# Editing a minibinder against a YciI family protein

The target is a YciI family protein from Devosia sp.

Target sequence: MKFMLMLYADEKAGAAISPEDMAGFMGQLMAYQETLQKAGAFVSTAGLLPTTTAKTISNADGNLQVHDGPYADTREQFGGYFMIEAPDINEAIRLAALCPAASWGKIEIRTFA

Starting minibinder: SDEELERIAKAFVDELVKHGVNDPEEVAEMAGAFVADYLLMSGISDFDPEDLYEIAYRVFEAQ

This is the structural model for those sequences.
Amino acid sequence: MKFMLMLYADEKAGAAISPEDMAGFMGQLMAYQETLQKAGAFVSTAGLLPTTTAKTISNADGNLQVHDGPYADTREQFGGYFMIEAPDINEAIRLAALCPAASWGKIEIRTFA
Amino acid sequence: SDEELERIAKAFVDELVKHGVNDPEEVAEMAGAFVADYLLMSGISDFDPEDLYEIAYRVFEAQ
């Protein structure tokens, strides 16, 4: 089964982090990717640019609306993901708990159809 | 400034090297992208991605 681990964190708190500390967090995520690869669970990963680069659109009844920013105005923003392969949700939870991003913010686990 | 960008790039280049990324073009591409993400998160968007690549390349080669 495939799962998406959606990584949420406070972008404003991230902006206050030194380049050295941010590079260290990047290194921890690289080590996490290697852990997933060794377990045969890694599918893909990507980081997202900050929500200041986002656009939100709707087109109800032919009325196209385009707004700057993310759809949800939240305290923690969706900033990246890991796509993983696991036999069930319990293993997906175990793998998500190993991610360093779980201690910096939140991980939402969604199952692919 | 270029000096500030070099300090930022060095942080990411050093971490990539620590994790075994040793190809100059790969380091420069990855570190340049991380610098861009860091600048955008800090509210800075007036940069050229190619300049960041070149700075990261120089920083890697100077080690």
């Amino acid at each position: 089964m495939k799962f998406m681990l959606m990584l949420y964190a406070d972008e404003k708190a991230g902006a206050a982090i030194s380049p050295e500390d941010m590079a260290g967090f990047m290194g921890q995520l690289m080590a996490y990717q290697e852990t997933l690869q060794k377990a045969g669970a890694f599918v893909s990963t990507a980081g997202l640019l900050p929500t200041t680069t986002a656009k939100t659109i709707s087109n109800a009844d032919g009325n196209l609306q385009v707004h700057d920013g993310p759809y949800a105005d939240t305290r923690e923003q969706f900033g990246g993901y890991f796509m993983i392969e696991a036999p069930d949700i319990n293993e997906a939870i175990r793998l998500a708990a190993l991610c360093p991003a779980a201690s910096w913010g939140k991980i939402e686990i969604r199952t692919f159809a | 400034s270029d000096e500030e960008l070099e300090r930022i790039a060095k942080a990411f280049v050093d971490e990539l090297v620590k994790h075994g990324v040793n190809d100059p073009e790969e380091v420069a591409e990855m570190a340049g992208a991380f610098v861009a993400d860091y600048l955008l998160m800090s509210g800075i968007s007036d940069f050229d991605p190619e300049d960041l690549y070149e700075i990261a390349y120089r920083v890697f080669e100077a080690q």

Every structure and outcome described here comes from computation, and none was measured in an experiment.

## 1. M41Q

What happens when M41, in the binder's second helix, becomes a polar glutamine?

Result: The edit is predicted to be tolerated, without gain, so the starting design stays. Methionine lies against the target's G14, A15 and M22. Glutamine leaves these for target P50, while binder R7 picks up target P19. The new contacts may offset the lost ones.

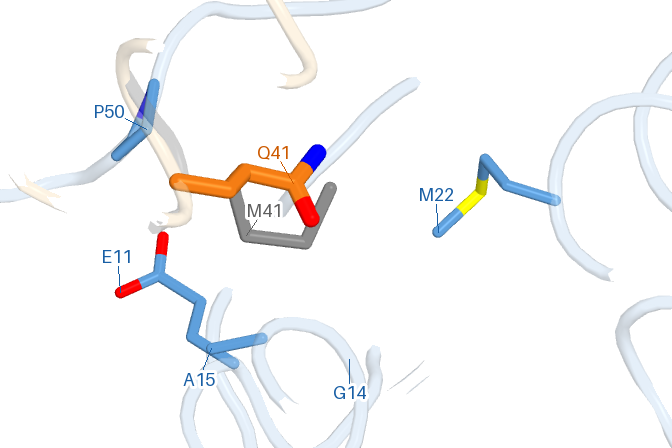
M41Q near target G14, A15, M22 and P50, with the old side chain gray, the new one orange and target residues blue. Only one of the repeated predictions is pictured each time, with dashes for its possible hydrogen bonds; the text goes by what most predictions agree on, which may be fewer bonds.

## 2. F12W/E15D

How does the binder's first helix respond to a larger ring at 12 and a shorter acid at 15?

Result: By the model, this candidate is far less likely to bind, and it is dropped. F12 normally covers the target's M22, A23 and M26, and E15 lies along A23, M26 and G27. The candidate cannot be placed reliably on the target. Tryptophan may crowd the patch, or aspartate may fall short of it, but the two effects cannot be separated.

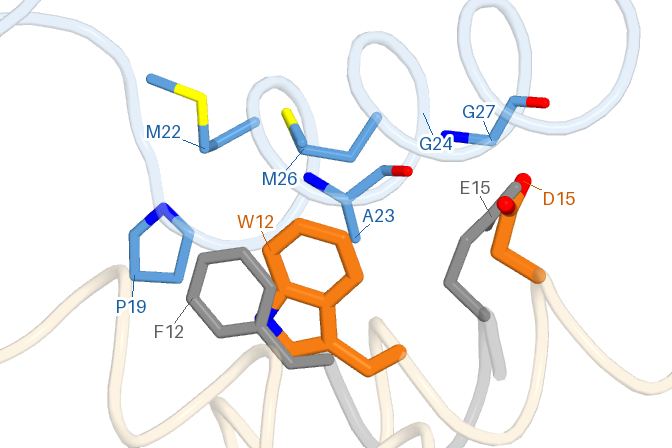
F12W/E15D beside target M22, A23, M26 and G27.

## 3. Y38R

Can arginine stand in for Y38 in the binder's second helix?

Result: Predicted binding is about the same, and the edit is not kept. Tyrosine hydrogen-bonds to the backbone of target I17 and rests against S18, P19 and M22. Arginine retains the bond and the P19 contact, which suggests that a long side chain with a donor at its tip can do much of the ring's work.

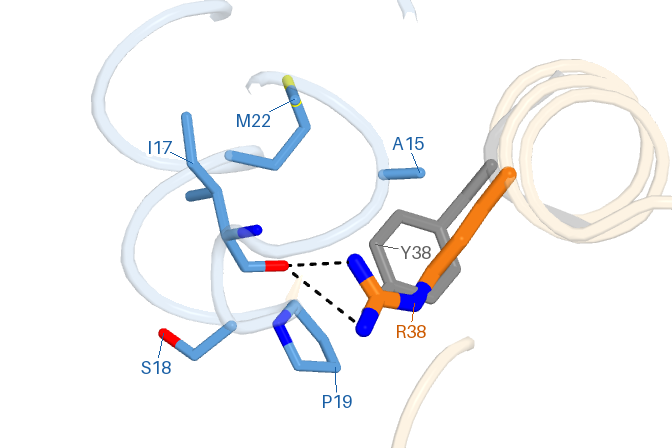
Y38R with target I17, S18, P19 and M22.

## 4. F12I/F34I

What if a phenylalanine in each binder helix becomes isoleucine?

Result: The pair is predicted to be severely damaging and is discarded. Both rings meet target M26, and F12 also spans M22 and A23. Without them, the model finds no dependable arrangement of the complex. Isoleucine is hydrophobic but shorter and branched near the backbone, so shape probably matters at one or both positions.

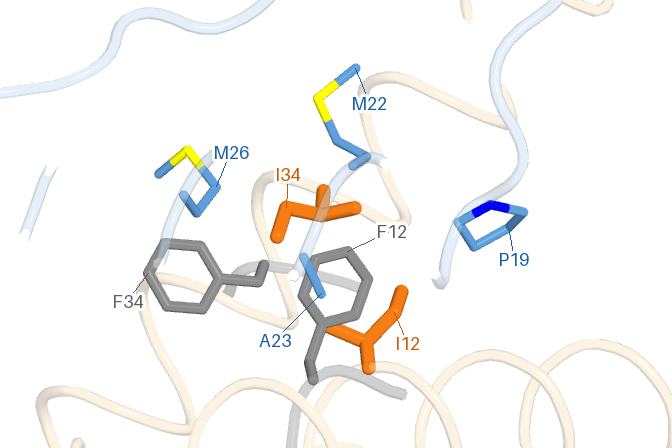
F12I/F34I around target M22, A23 and M26.

## 5. S42A

Does the hydroxyl of S42, in the binder's second helix, matter?

Result: The candidate is about as likely to bind, by the model, so serine stays. Both serine and alanine only graze target A15, and the hydroxyl appears to add little. Binder R7 gains a contact with target P19, without evident benefit.

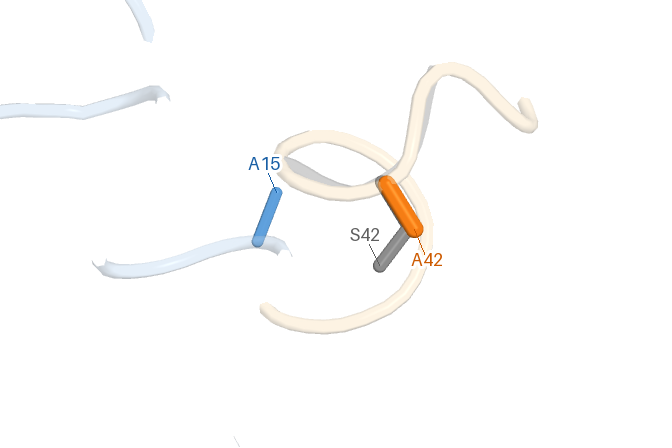
S42A next to target A15.

## 6. L16N

How does asparagine fare in place of L16 in the binder's first helix?

Result: Predicted binding is much weaker, and the edit is rejected. Leucine sits against the target's M26 and M30, whereas the candidate has no trustworthy placement. A polar amide is probably a poor partner for two methionines, since it would shed water without finding good hydrogen bonds in return.

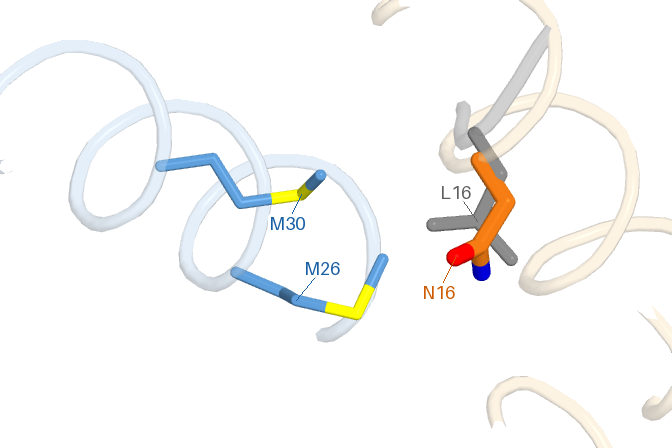
L16N facing target M26 and M30.

## 7. D37E

What does lengthening D37, in the binder's second helix, by one carbon do?

Result: The model predicts no real change, so the starting design remains the best design so far. Either acid touches target L49, which offers no partner for a charge. Nearby, binder M41 trades target A15 for P50.

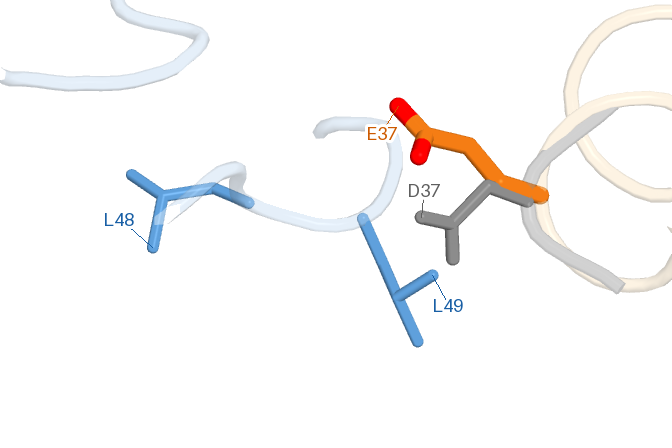
D37E beside target L48 and L49.

## 8. M41L

What if the binder's M41 becomes a branched leucine?

Result: Predicted binding is stronger, and this candidate becomes the best design so far. Leucine keeps methionine's contacts with target G14 and A15, gives up M22, and adds E11 and P50. It thus links a target helix to a target loop. Since glutamine and methionine fare alike, the gain probably reflects leucine's shape more than hydrophobicity alone.

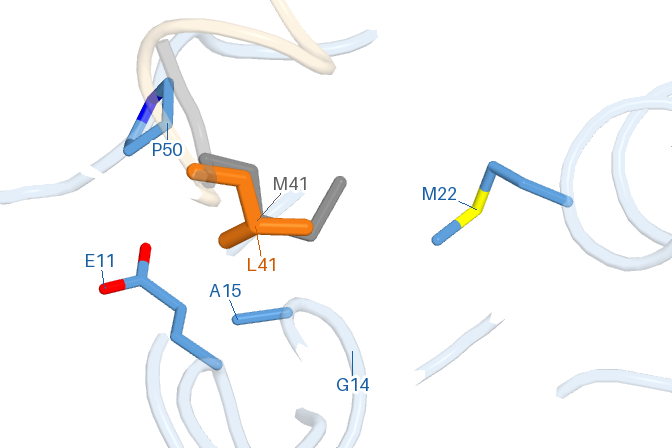
M41L among target E11, G14, A15, M22 and P50.

## 9. F12L/H19S

With L41 in place, how do two smaller side chains do in the binder's first helix?

Result: This candidate is much less likely to bind, by the model, and is set aside. F12 covers target M22, A23 and M26, while H19 touches G27 and M30 and hydrogen-bonds to the G27 backbone. After the edits, the binder's placement is too uncertain to read contacts from. Every candidate lacking F12 has fared this way, although each carries a second edit.

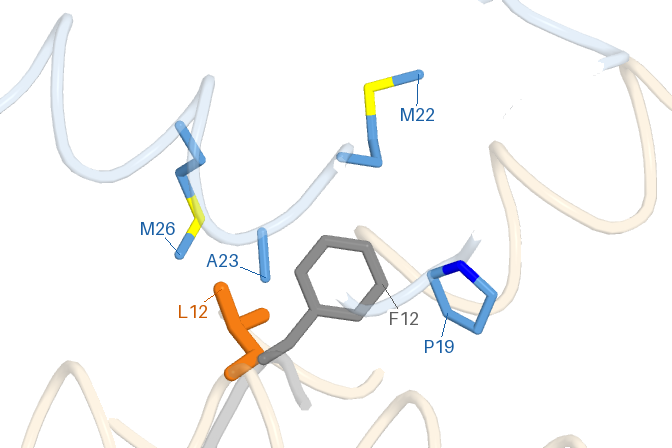
F12L, laid onto the earlier design's pose, with target P19, M22, A23 and M26.

## 10. H19S/L40N

What happens when H19S is paired instead with an asparagine at 40, in the binder's second helix?

Result: Together the edits are predicted to be damaging, and neither is kept. Serine loses histidine's hydrogen bond to target G27 and merely brushes M30. Asparagine still meets target L49 and P50, as leucine does, but brings a polar group to a nonpolar surface. Binder D37 also loses target L49, and binder L41 loses P50. Either edit could be responsible.

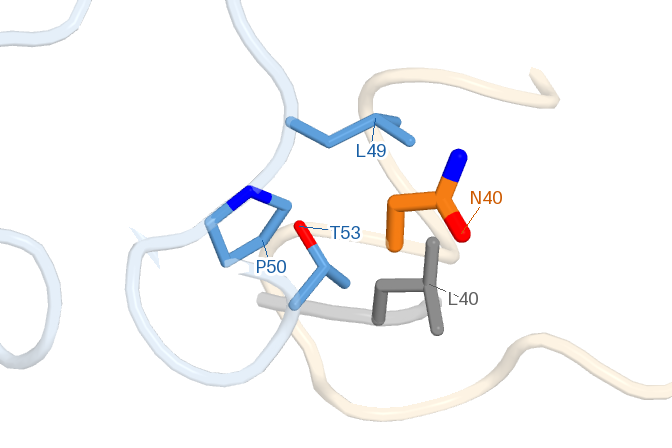
L40N near target L49, P50 and T53.

## 11. F34W

What does a larger ring do at 34 in the binder's second helix?

Result: The model treats the edit as neutral, and it is not carried forward. Tryptophan keeps phenylalanine's contact with target M26 and extends to M30, but binder E15 and L16 both lose M26. The bigger ring seems to gain surface at its neighbours' expense.

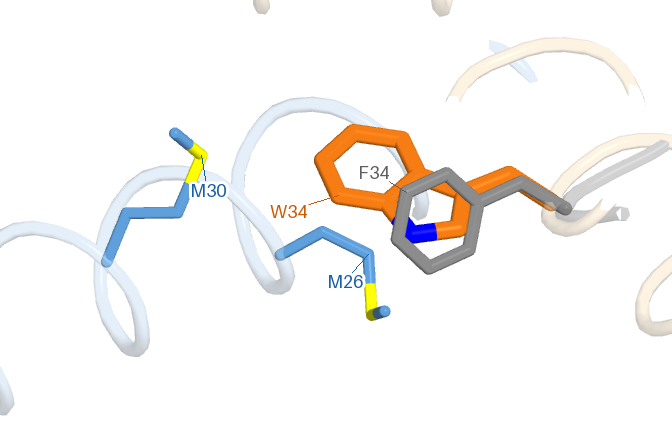
F34W against target M26 and M30.

## 12. A11H/S42T

How do histidine at 11, in the binder's first helix, and threonine at 42 affect the design?

Result: Predicted binding holds roughly steady, leaving the best design so far unchanged. Histidine meets target P19 and E20 just as alanine does, and threonine, like serine, only skims A15. Binder D37 loses target L49, and binder Y38 loses both S18 and its hydrogen bond to I17. These contacts may therefore be dispensable.

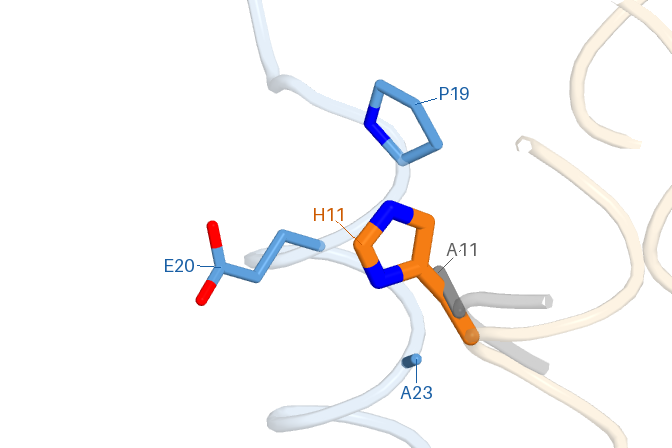
A11H beside target P19, E20 and A23.

## 13. A11P/D37T

What about proline at binder position 11, together with threonine at 37?

Result: The combination is predicted to be advantageous, and both edits join L41 in the best design so far. Proline keeps alanine's contacts with target P19 and E20, and binder F12 now reaches P19 too. Threonine meets target P50, whereas aspartate meets L49. Binder Y38 again loses S18 and the I17 bond.

Proline often disturbs a helix, but here its compact ring may sit well against the target's P19. Removing a charge beside the nonpolar loop could also help, so neither edit can take the credit alone.

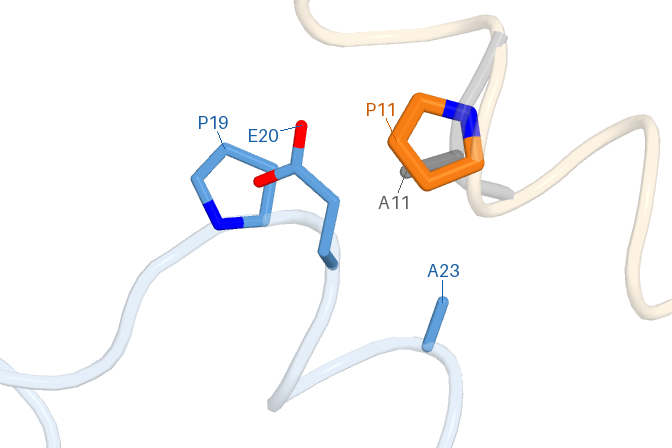
A11P with target P19, E20 and A23.

## 14. A33F

What happens when the small A33, in the binder's second helix, becomes phenylalanine?

Result: The candidate is no more likely to bind, by the model, nor clearly less, so alanine stays. Alanine scarcely reaches target L49, while phenylalanine spreads over G47, L48 and L49. Binder F34 also gains target M22. The contacts do not explain why this extra coverage brings no benefit.

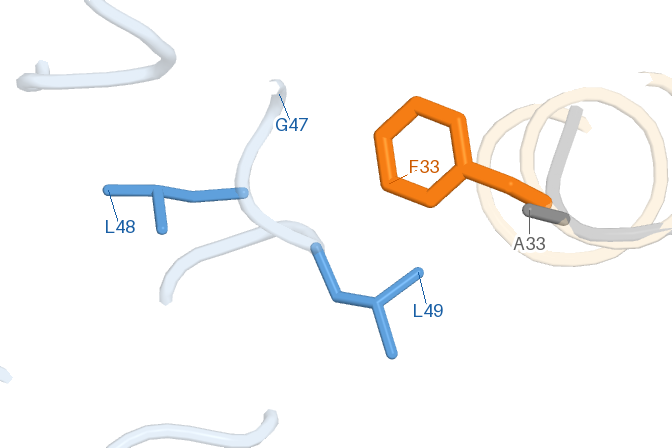
A33F along target G47, L48 and L49.

## 15. F34M/S42K

How do methionine at 34 and lysine at 42 do in the binder's second helix?

Result: The model predicts stronger binding, and both edits enter the best design so far. Phenylalanine touches target M26, while the flexible methionine meets both M22 and M26. Serine has no consistent partner, whereas lysine hydrogen-bonds to the backbone of target A15. Its reach may matter, since serine, alanine and threonine at most graze that residue. The gain could come from either edit or both.

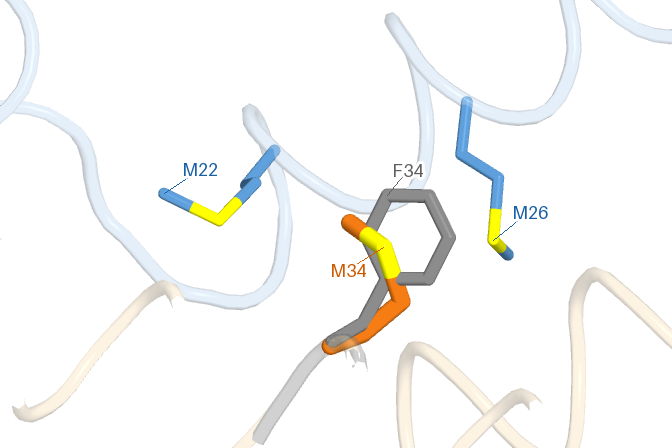
F34M next to target M22 and M26.

## 16. P11R

What if the binder's P11 becomes arginine, close to the target's acidic E20?

Result: Predicted binding is weaker, so proline stays. Arginine touches target E20 and forms a salt bridge with it, but loses P19, as does binder F12. Alanine, histidine and proline all keep P19 within reach of position 11. That contact seems to be worth more than a charge pair, which must compete with water.

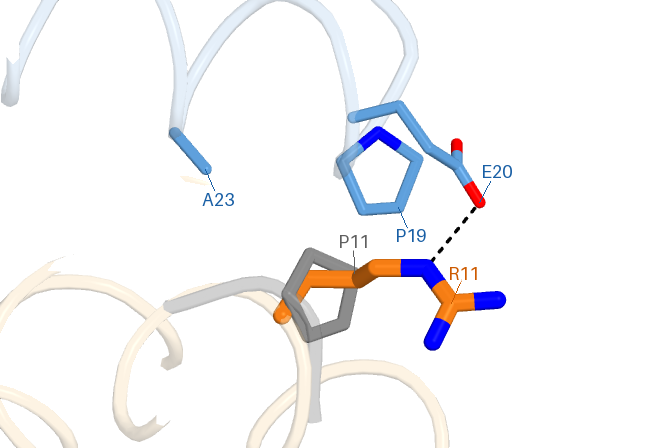
P11R near target P19, E20 and A23.

## What this target wants from a binder

The best design overall is candidate 15, carrying A11P/F34M/D37T/M41L/S42K. By the model, it is far more likely to bind than the starting design, and its interface is predicted with confidence.

Final sequence: SDEELERIAKPFVDELVKHGVNDPEEVAEMAGAMVATYLLLKGISDFDPEDLYEIAYRVFEAQ

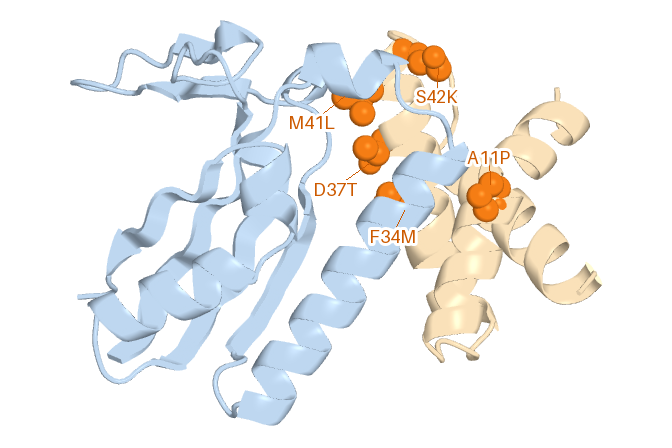
The whole final complex, with the target pale blue, the binder pale orange and side chains that differ from the start as orange spheres.

The predictions favor nonpolar coverage of the target's M22, M26 and M30. Binder L16 has the clearest support, and F12 appears important too, although it is never edited alone. Binder E15 and H19 flank them around target G27. At binder position 34, methionine belongs to an improved pair, while tryptophan adds nothing.

Around target P19, the predictions favor keeping close contact, supplied by binder I8, P11, F12 and Y38. Along the binder's second helix, they favor leucine at 41 to link target E11 and G14 with P50, and support retaining L40 against target L49, P50 and T53. An uncharged T37 beside target P50 and a long K42 reaching the A15 backbone each belong to a beneficial pair.

The predictions argue against a polar residue at binder position 16, replacing F12, combining small or polar residues at 19 and 40, and trading contact with target P19 for a salt bridge to E20. Extra bulk at 33 or 34 brings no predicted gain, even when it touches more of the target.